Notebook on nanobody designs against a ubiquitin-like domain protein from Streblomastix strix

The target was a ubiquitin-like domain-containing protein from Streblomastix strix; the stretch used may be one domain of it. The binder was a nanobody of 119 residues. Both chains are numbered sequentially from their first residue, so the nanobody numbers do not follow an antibody scheme.

Target sequence: MKALNLGVKVNQRQTQFNLLVVQNMEVKYLRTRIAAQLDASPDQIYLTFQKKEVSDKNRDGQDNTLLDYNIRGNCWVQAQVVEAEGLKL

Starting design: QVQLQESGGGLVQAGGSLRLSCAASGSTSSINAIGWYRQAPGKLRELVAAISSSGSTDYADSVKGRFTISRDNAKNTVYLQMNSLKAEDTAVYYCNALVIRGRRLYDYWGQGTQVTVSS

Backbone model:
């Protein structure tokens, strides 16, 4: 298990920050931590990595991890804060 | 549960050094990673250094070559050696522990320690 310094870019606010993560953590916890940093709710956070949407669950309803998206150290994810009712997951 | 207590902050002149300590107590064998964050007034809290239970380390670009994270497992303590300090390093420094138990993630935070770098 590796501790990772994950970069988060928030293009709409022209800001960025780094978070401590581990590869086997579930995506929903990453979303929650990003939401807390941005003073938003988790359902307002739209995440992408390498131009792909990063979702909490796969098509079978199983929780995704960072490793499922090949998110490793020294990587950047993109975050966007959206209106809660407009977010489609 | 995990409790964290930071120490070692203070006032230091630019170019100087400080060593921060993060003492962990409670269920410390379950800790997966410890990180040092900092937050300056008007800025977002940012991770500056991380160490895993396996001993792997990582750093923010802004502190690489100047800061070193290390641990003493016998004392359940993680250190941040800060060298060549600059005014922009002025911040409250927080220790954070991540625990994964089963499939759940738990966060634990210390209360913070102030580092002030004067010119």
């Amino acid at each position: 298990m590796k501790a990772l310094n994950l970069g988060v870019k928030v293009n709409q606010r022209q800001t960025q920050f780094n978070l401590l993560v581990v590869q086997n953590m579930e995506v929903k916890y990453l979303r929650t931590r990003i939401a807390a940093q941005l003073d938003a709710s988790p359902d307002q956070i739209y995440l992408t990595f390498q131009k792909k949407e990063v979702s909490d669950k796969n098509r079978d309803g199983q929780d995704n991890t960072l490793l499922d998206y090949n998110i490793r150290g020294n990587c950047w994810v993109q975050a966007q804060v959206v209106e809660a009712e407009g977010l489609k997951l | 549960q995990v409790q964290l207590q930071e120490s070692g902050g203070g006032l230091v002149q630019a170019g100087g050094s400080l060593r921060l300590s993060c003492a962990a107590s409670g269920s410390t064998s379950s800790i997966n990673a410890i990180g040092w964050y900092r937050q300056a007034p008007g800025k977002l809290r940012e991770l500056v250094a991380a160490i895993s239970s396996s001993g792997s380390t990582d750093y923010a670009d802004s502190v690489k070559g100047r800061f070193t994270i290390s641990r003493d497992n016998a004392k359940n303590t993680v250190y941040l050696q800060m060298n060549s300090l600059k005014a922009e390093d002025t911040a409250v420094y927080y220790c954070n522990a991540l625990v994964i138990r089963g499939r759940r993630l738990y966060d634990y935070w210390g209360q913070g320690t102030q580092v002030t770098v004067s010119s």

All the effects on binding given here, like the structures themselves, came out of a structure prediction model; none was measured in a laboratory.

In the starting model, the nanobody sat across a target strand running from Thr15 to Val21, the nearby helix that holds Tyr29, Arg33 and Gln37, and the loop around Met25. Framework residues did much of the work. The binder's Leu47 lay against the target's Asn5, Asn18, Leu19 and Leu20, and Tyr37 covered Leu19 and Leu20 while hydrogen-bonding to Arg33. In CDR2, Asp58 held the backbone of the target's Asn5. In CDR3, Leu98 and Ile100 met apolar target residues, Arg103 paired with Glu26, Leu105 rested on Met25 and Tyr29, and Asp107 formed a salt bridge with Arg33.

1. The first substitution was L105I, in CDR3. Leu105 had rested on the target's Met25 and Tyr29. The change was predicted to be harmful, and the starting design remained the best design so far. The model settled on no reliable placement, so the contacts of Ile105 are unknown. Isoleucine is as greasy as leucine and similar in size, so its different branching may have fitted less well there.

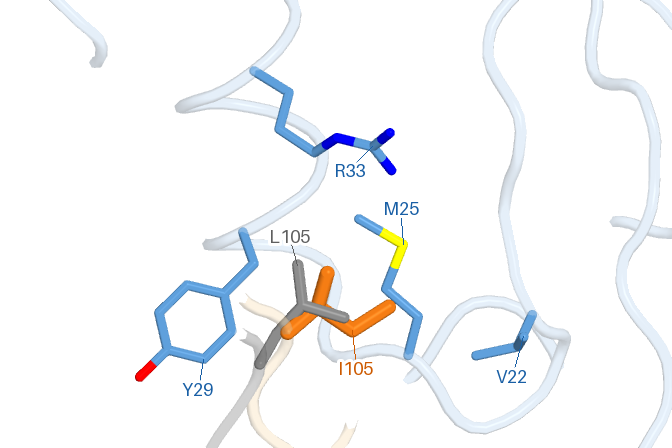
Close-up of L105I, with the old side chain in gray, the new one in orange and the target's Val22, Met25, Tyr29 and Arg33 in blue. These views use one predicted model apiece and draw its polar contacts as dashes; the text goes by what most predictions agree on, which may be fewer bonds.

2. The same position was then changed by L105S, replacing the leucine that touched the target's Met25 and Tyr29. This substitution, too, was predicted to be harmful, and Leu105 was kept. No trustworthy pose emerged from which to read new contacts. Serine is small and polar, and it probably gave up apolar contact with Met25 without an evident polar partner in return.

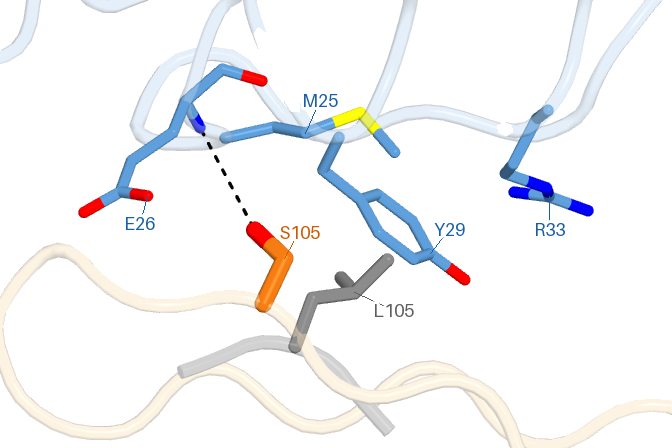
Close-up of L105S with the target's Met25, Glu26, Tyr29 and Arg33.

3. Two CDR2 substitutions were made together, S52F and D58T. Ser52 had lain against the target's Lys2 and Ala3, while the side chain of Asp58 had hydrogen-bonded to the backbone of Asn5. The pair was predicted to be badly harmful, and neither change was carried forward. The modelled complex was too uncertain to show what Phe52 or Thr58 touched. The loss of the aspartate's charged, hydrogen-bonding group may have mattered, but the two effects cannot be separated here.

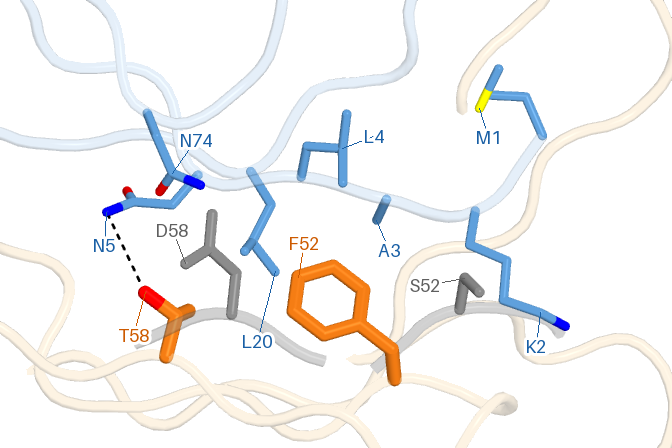
Close-up of S52F and D58T with the target's Met1, Lys2, Ala3, Leu4, Asn5, Leu20 and Asn74.

4. The next design joined S52N in CDR2 to D107R in CDR3. Ser52 had touched the target's Lys2 and Ala3, and Asp107 had formed a salt bridge with Arg33. Together they were predicted to be severely harmful, so the best design so far kept both original residues. Neither new residue had a dependable position. D107R set a positive charge where a negative one had faced the target's Arg33, and repulsion between like charges is a plausible cause, though S52N may have contributed.

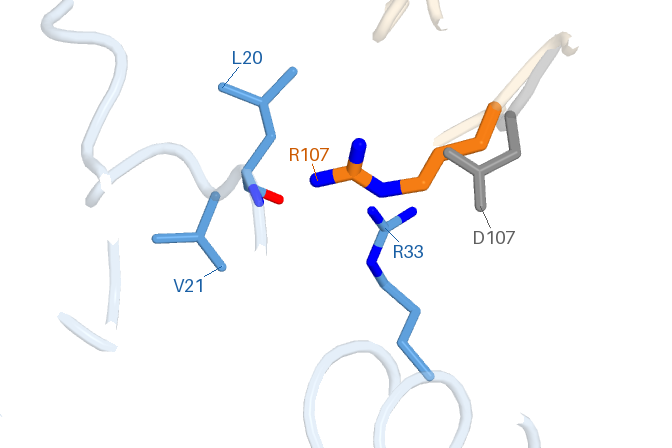
Close-up of D107R, laid onto the earlier design's pose, with the target's Leu20, Val21 and Arg33.

5. S52L was tried alone, at the CDR2 serine that lay against the target's Lys2 and Ala3. The prediction called it harmful, and Ser52 stayed. Where Leu52 would have rested could not be told from the model. A likely reason is size: leucine is much bulkier than serine and may have crowded this edge of the target.

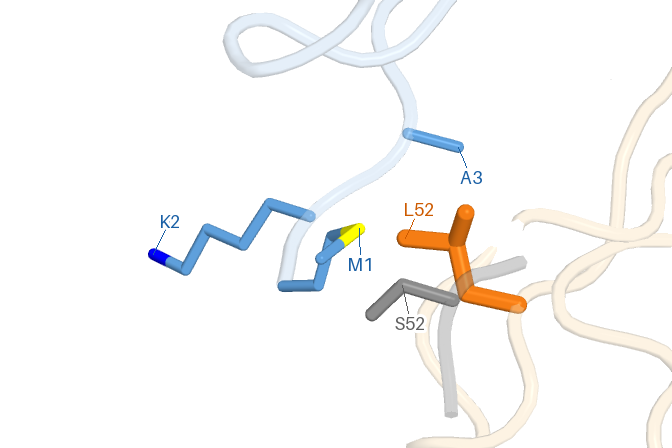
Close-up of S52L with the target's Met1, Lys2 and Ala3.

6. S54N in CDR2 was paired with R103Y in CDR3. Ser54 had only grazed the target's Met1, whereas Arg103 had made a salt bridge with Glu26. The combination was predicted to be harmful, and both original residues were retained. The model offered no firm placement for either replacement. Tyrosine has no positive charge to pair with Glu26, which may explain the setback, although S54N was never tested apart from it.

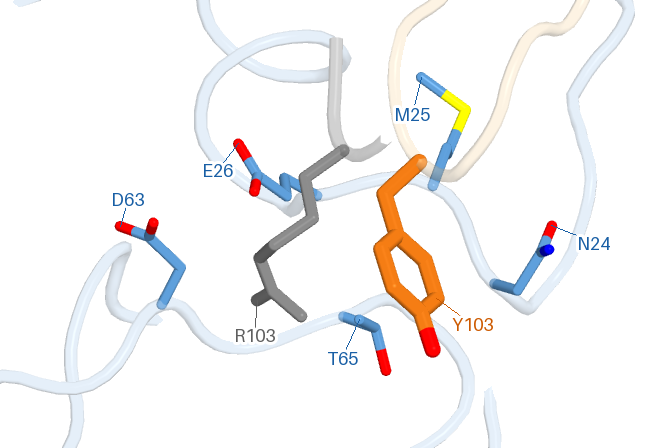
Close-up of R103Y with the target's Asn24, Met25, Glu26, Asp63 and Thr65.

7. D58Q changed the CDR2 aspartate whose side chain had hydrogen-bonded to the backbone of the target's Asn5 and lain against that residue. On its own, this substitution was predicted to be very harmful, so Asp58 was kept. No pose was certain enough to show whether Gln58 found a partner. Glutamine can hydrogen-bond, but it is longer and uncharged, and it may not have replaced the compact aspartate at this spot.

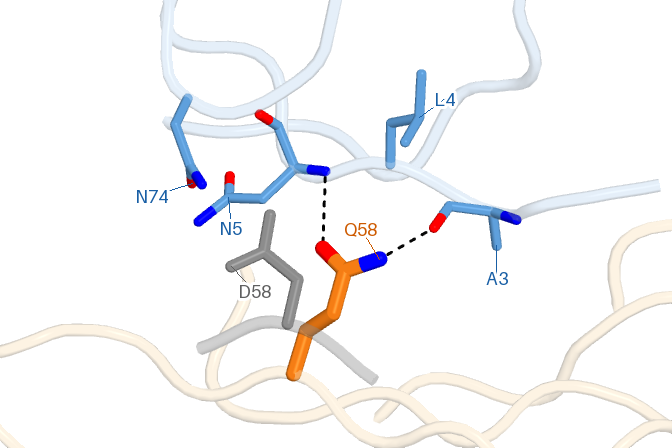
Close-up of D58Q with the target's Ala3, Leu4, Asn5 and Asn74.

8. G35L was placed at the end of CDR1, where Gly35 had made only a glancing contact with the target's Leu20. It was predicted to be strongly harmful, and the glycine stayed. The model could not place Leu35 against the target with any assurance. Glycine has no side chain beyond a hydrogen, so the added bulk of leucine probably had little room in this close part of the interface.

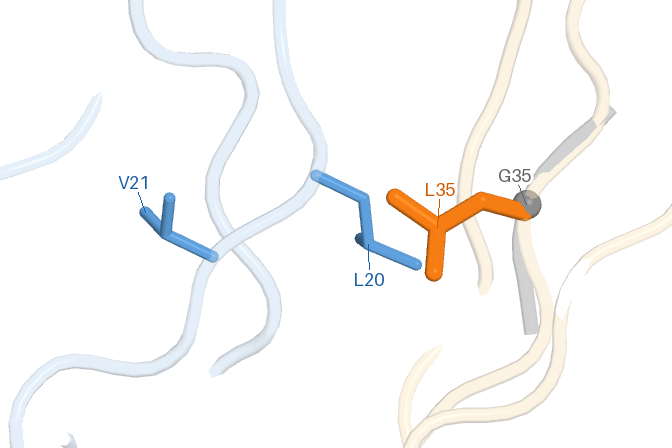
Close-up of G35L, laid onto the earlier design's pose, with the target's Leu20 and Val21.

9. S56F followed in CDR2. Ser56 had just brushed the target's Lys2 and Ala3. The substitution was predicted to be harmful, and the best design so far was still the starting one. What Phe56 would have touched remained unresolved. A large aromatic ring in place of a small polar side chain may have been too bulky beside these two residues.

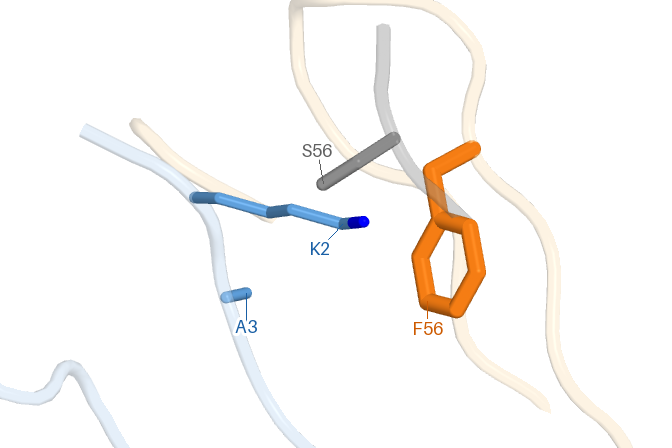
Close-up of S56F with the target's Lys2 and Ala3.

10. L105F returned to the CDR3 leucine resting on the target's Met25 and Tyr29. This one was predicted to be harmless, with no real change in standing, and Leu105 was retained. Phe105 still lay on Met25 and Tyr29, and its backbone gained a hydrogen bond to Tyr29. Elsewhere, Ile100 reached Met1 and Asp107 hydrogen-bonded to Tyr29, but Tyr37 lost its packing against Leu20, Leu98 its contact with Val21, and Ile100 its contact with Val22. These gains and losses may roughly have cancelled.

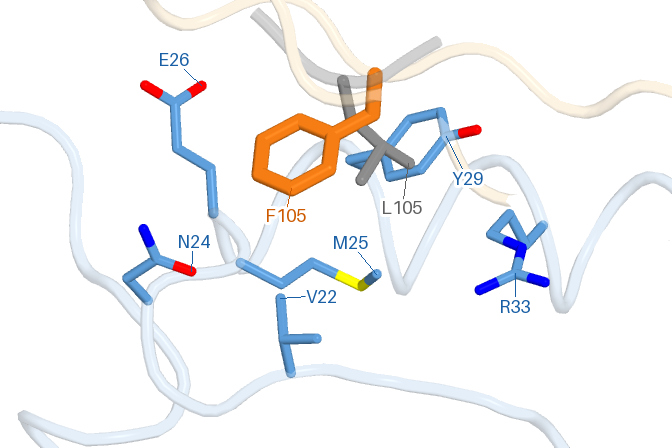
Close-up of L105F with the target's Val22, Asn24, Met25, Glu26, Tyr29 and Arg33.

11. L105A trimmed the same side chain, which had rested on the target's Met25 and Tyr29. It was predicted to be greatly helpful, and Ala105 was carried forward in the new best design. The whole pose shifted. Ala105 kept only Met25, while the side chain of Asn32 now hydrogen-bonded to the backbone of Met1, Ala50 came to lie on Leu20, and Asp58 hydrogen-bonded to Asn5. Packing by Asn32 on Met1, Ala33 on Leu20 and Tyr37 on Leu19 was lost. A small apolar residue may have let the binder settle into this different arrangement.

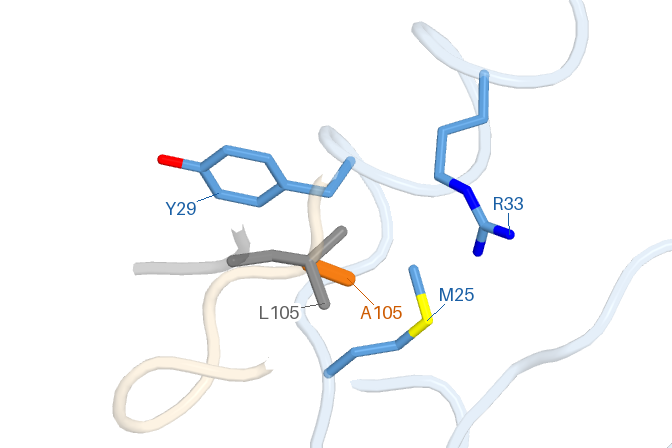
Close-up of L105A with the target's Met25, Tyr29 and Arg33.

12. With Ala105 in place, L98I was made in CDR3, where Leu98 lay on the target's Leu20 and Val21. The prediction was of serious harm, and Leu98 stayed. The new side chain had no settled position in the model. Since isoleucine is also apolar and close to leucine in size, the difference in side-chain shape is the likeliest reason.

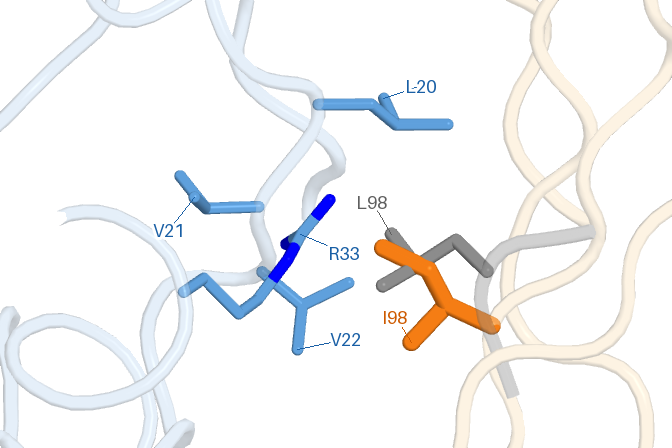
Close-up of L98I with the target's Leu20, Val21, Val22 and Arg33.

13. G102S and D107T were introduced together in CDR3. The backbone of Gly102 had hydrogen-bonded to the target's Asn24, and Asp107 had both lain against Arg33 and formed a salt bridge with it. The pair was predicted to be profoundly harmful, and neither change was kept. No convincing pose showed the new contacts. Serine adds a side chain where glycine had none, which may have disturbed the loop, but the share owed to D107T is unknown.

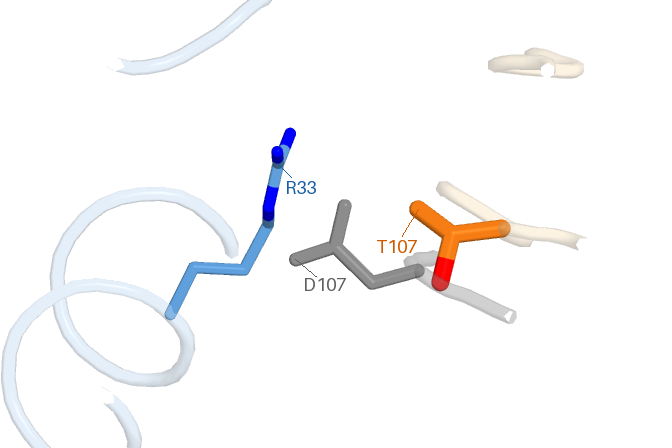
Close-up of D107T with the target's Arg33.

14. L98F was next, at the CDR3 leucine covering the target's Leu20 and Val21. The substitution was predicted to be helpful, and Phe98 joined Ala105 in the best design so far. Phe98 still covered Leu20 and Val21 and also reached Arg33. Its larger, aromatic surface probably gave this apolar patch broader cover.

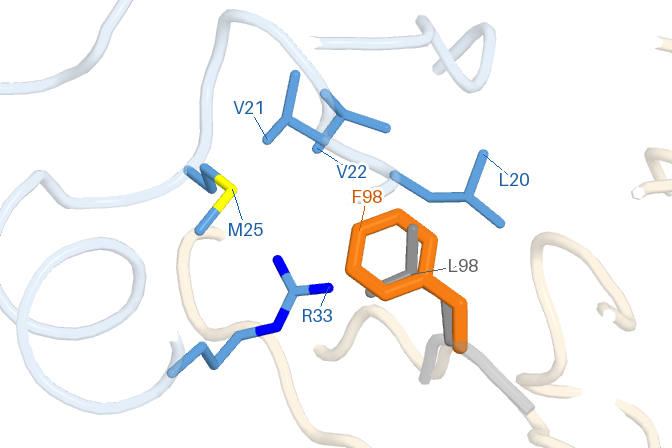
Close-up of L98F with the target's Leu20, Val21, Val22, Met25 and Arg33.

15. A33N in CDR1 was combined with S52D in CDR2. In the shifted pose, Ala33 only skimmed the target's Ala3 and Leu20, and Ser52 no longer held any lasting contact. The pair was predicted to be harmless, leaving the design about level, and neither was adopted. Asn33 packed against Leu20, Asp52 met nothing steadily, and Ala50 lost its place on Leu20. One contact with Leu20 seems to have been traded for another.

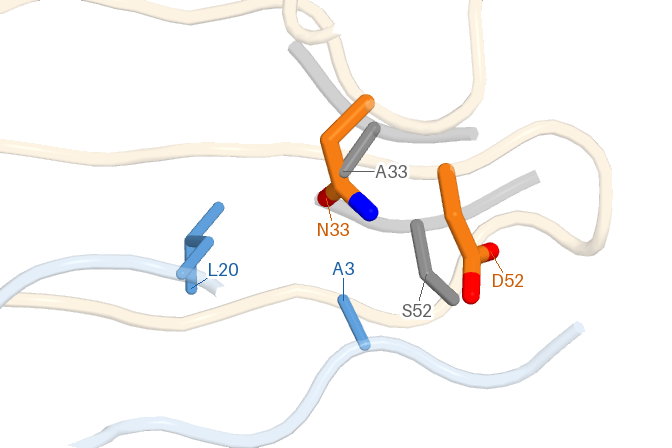
Close-up of A33N and S52D with the target's Ala3 and Leu20.

16. R101V and D107N were made together in CDR3. Arg101 had no lasting contact with the target, while Asp107 lay against Arg33 and formed a salt bridge with it. The two were predicted to be helpful, and both were carried forward alongside Ala105 and Phe98. Val101 still touched nothing steadily, Asn107 only skimmed Arg33, and Phe98 no longer packed on Arg33. The visible contacts do not explain the gain, nor do they show which substitution produced it.

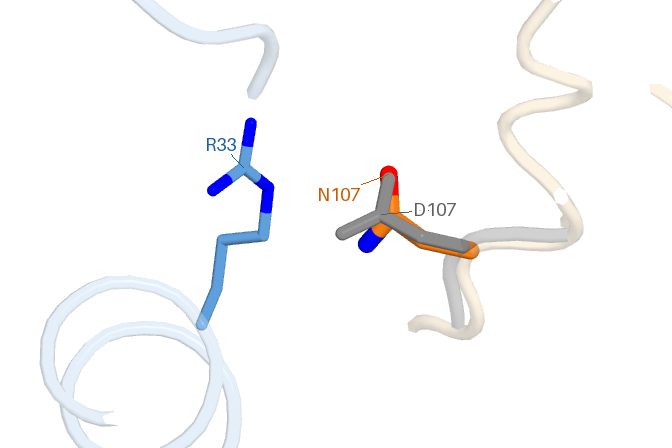
Close-up of D107N with the target's Arg33.

17. A33S was tested alone in CDR1, where Ala33 made slight contact with the target's Ala3 and Leu20. It was predicted to be gravely harmful, and Ala33 was kept. The model gave Ser33 no position worth reading. The contacts do not account for so large an effect from so small a change.

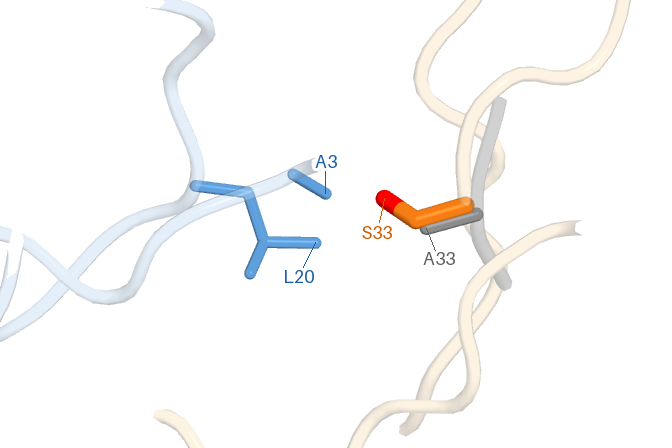
Close-up of A33S, laid onto the earlier design's pose, with the target's Ala3 and Leu20.

The best design overall was therefore the one reached with R101V and D107N, which carried L98F, R101V, L105A and D107N relative to the start. It was predicted to be far better than the starting design, with a confidently modelled interface.

Final design: QVQLQESGGGLVQAGGSLRLSCAASGSTSSINAIGWYRQAPGKLRELVAAISSSGSTDYADSVKGRFTISRDNAKNTVYLQMNSLKAEDTAVYYCNAFVIVGRRAYNYWGQGTQVTVSS

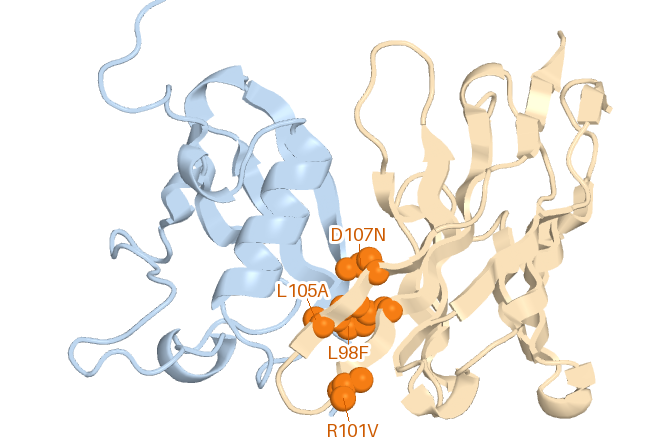
The whole final complex, with the target in pale blue, the binder in pale orange and the side chains that differ from the start as orange spheres.

Taken together, the predictions favor a binder that covers the target's apolar strand and grips the polar residues around it. At the strand, the binder's Leu47, Ala50 and Phe98 shared Leu20, and Ile100 met Val22. Position 98 favored a broad aromatic side chain over leucine, and leucine over isoleucine, so being apolar was not enough. Near the target's Met25 and Tyr29, position 105 favored small, apolar alanine; phenylalanine matched leucine, while isoleucine and serine fared worse. Neither size nor polarity alone ranks all five.

Around this patch, Asp58 served the target's Asn5, and both replacements tried there fared very badly, though threonine came with another change. Arg103 met Glu26 with opposite charge, and a positive side chain looks worth keeping there, with the doubt that its only replacement was also paired. The backbone of Gly102 held Asn24, which suggests leaving that glycine alone. Facing Arg33, an arginine at position 107 is best avoided, but a negative charge was not essential: asparagine was accepted in the company of R101V, while threonine failed beside G102S.

The predictions also advise against bulk where the binder runs close to the target, as with leucine at position 35 or phenylalanine at position 56. Leucine at position 52 was unfavorable in the starting pose, whereas aspartate there was tolerated beside A33N after the pose had shifted. Position 33 is best left as alanine, since serine was predicted to do great harm for no visible reason. The wider lesson is that a contact's value depends on the pose around it: trimming one side chain rearranged several others, and losing a salt bridge did not prevent a predicted gain.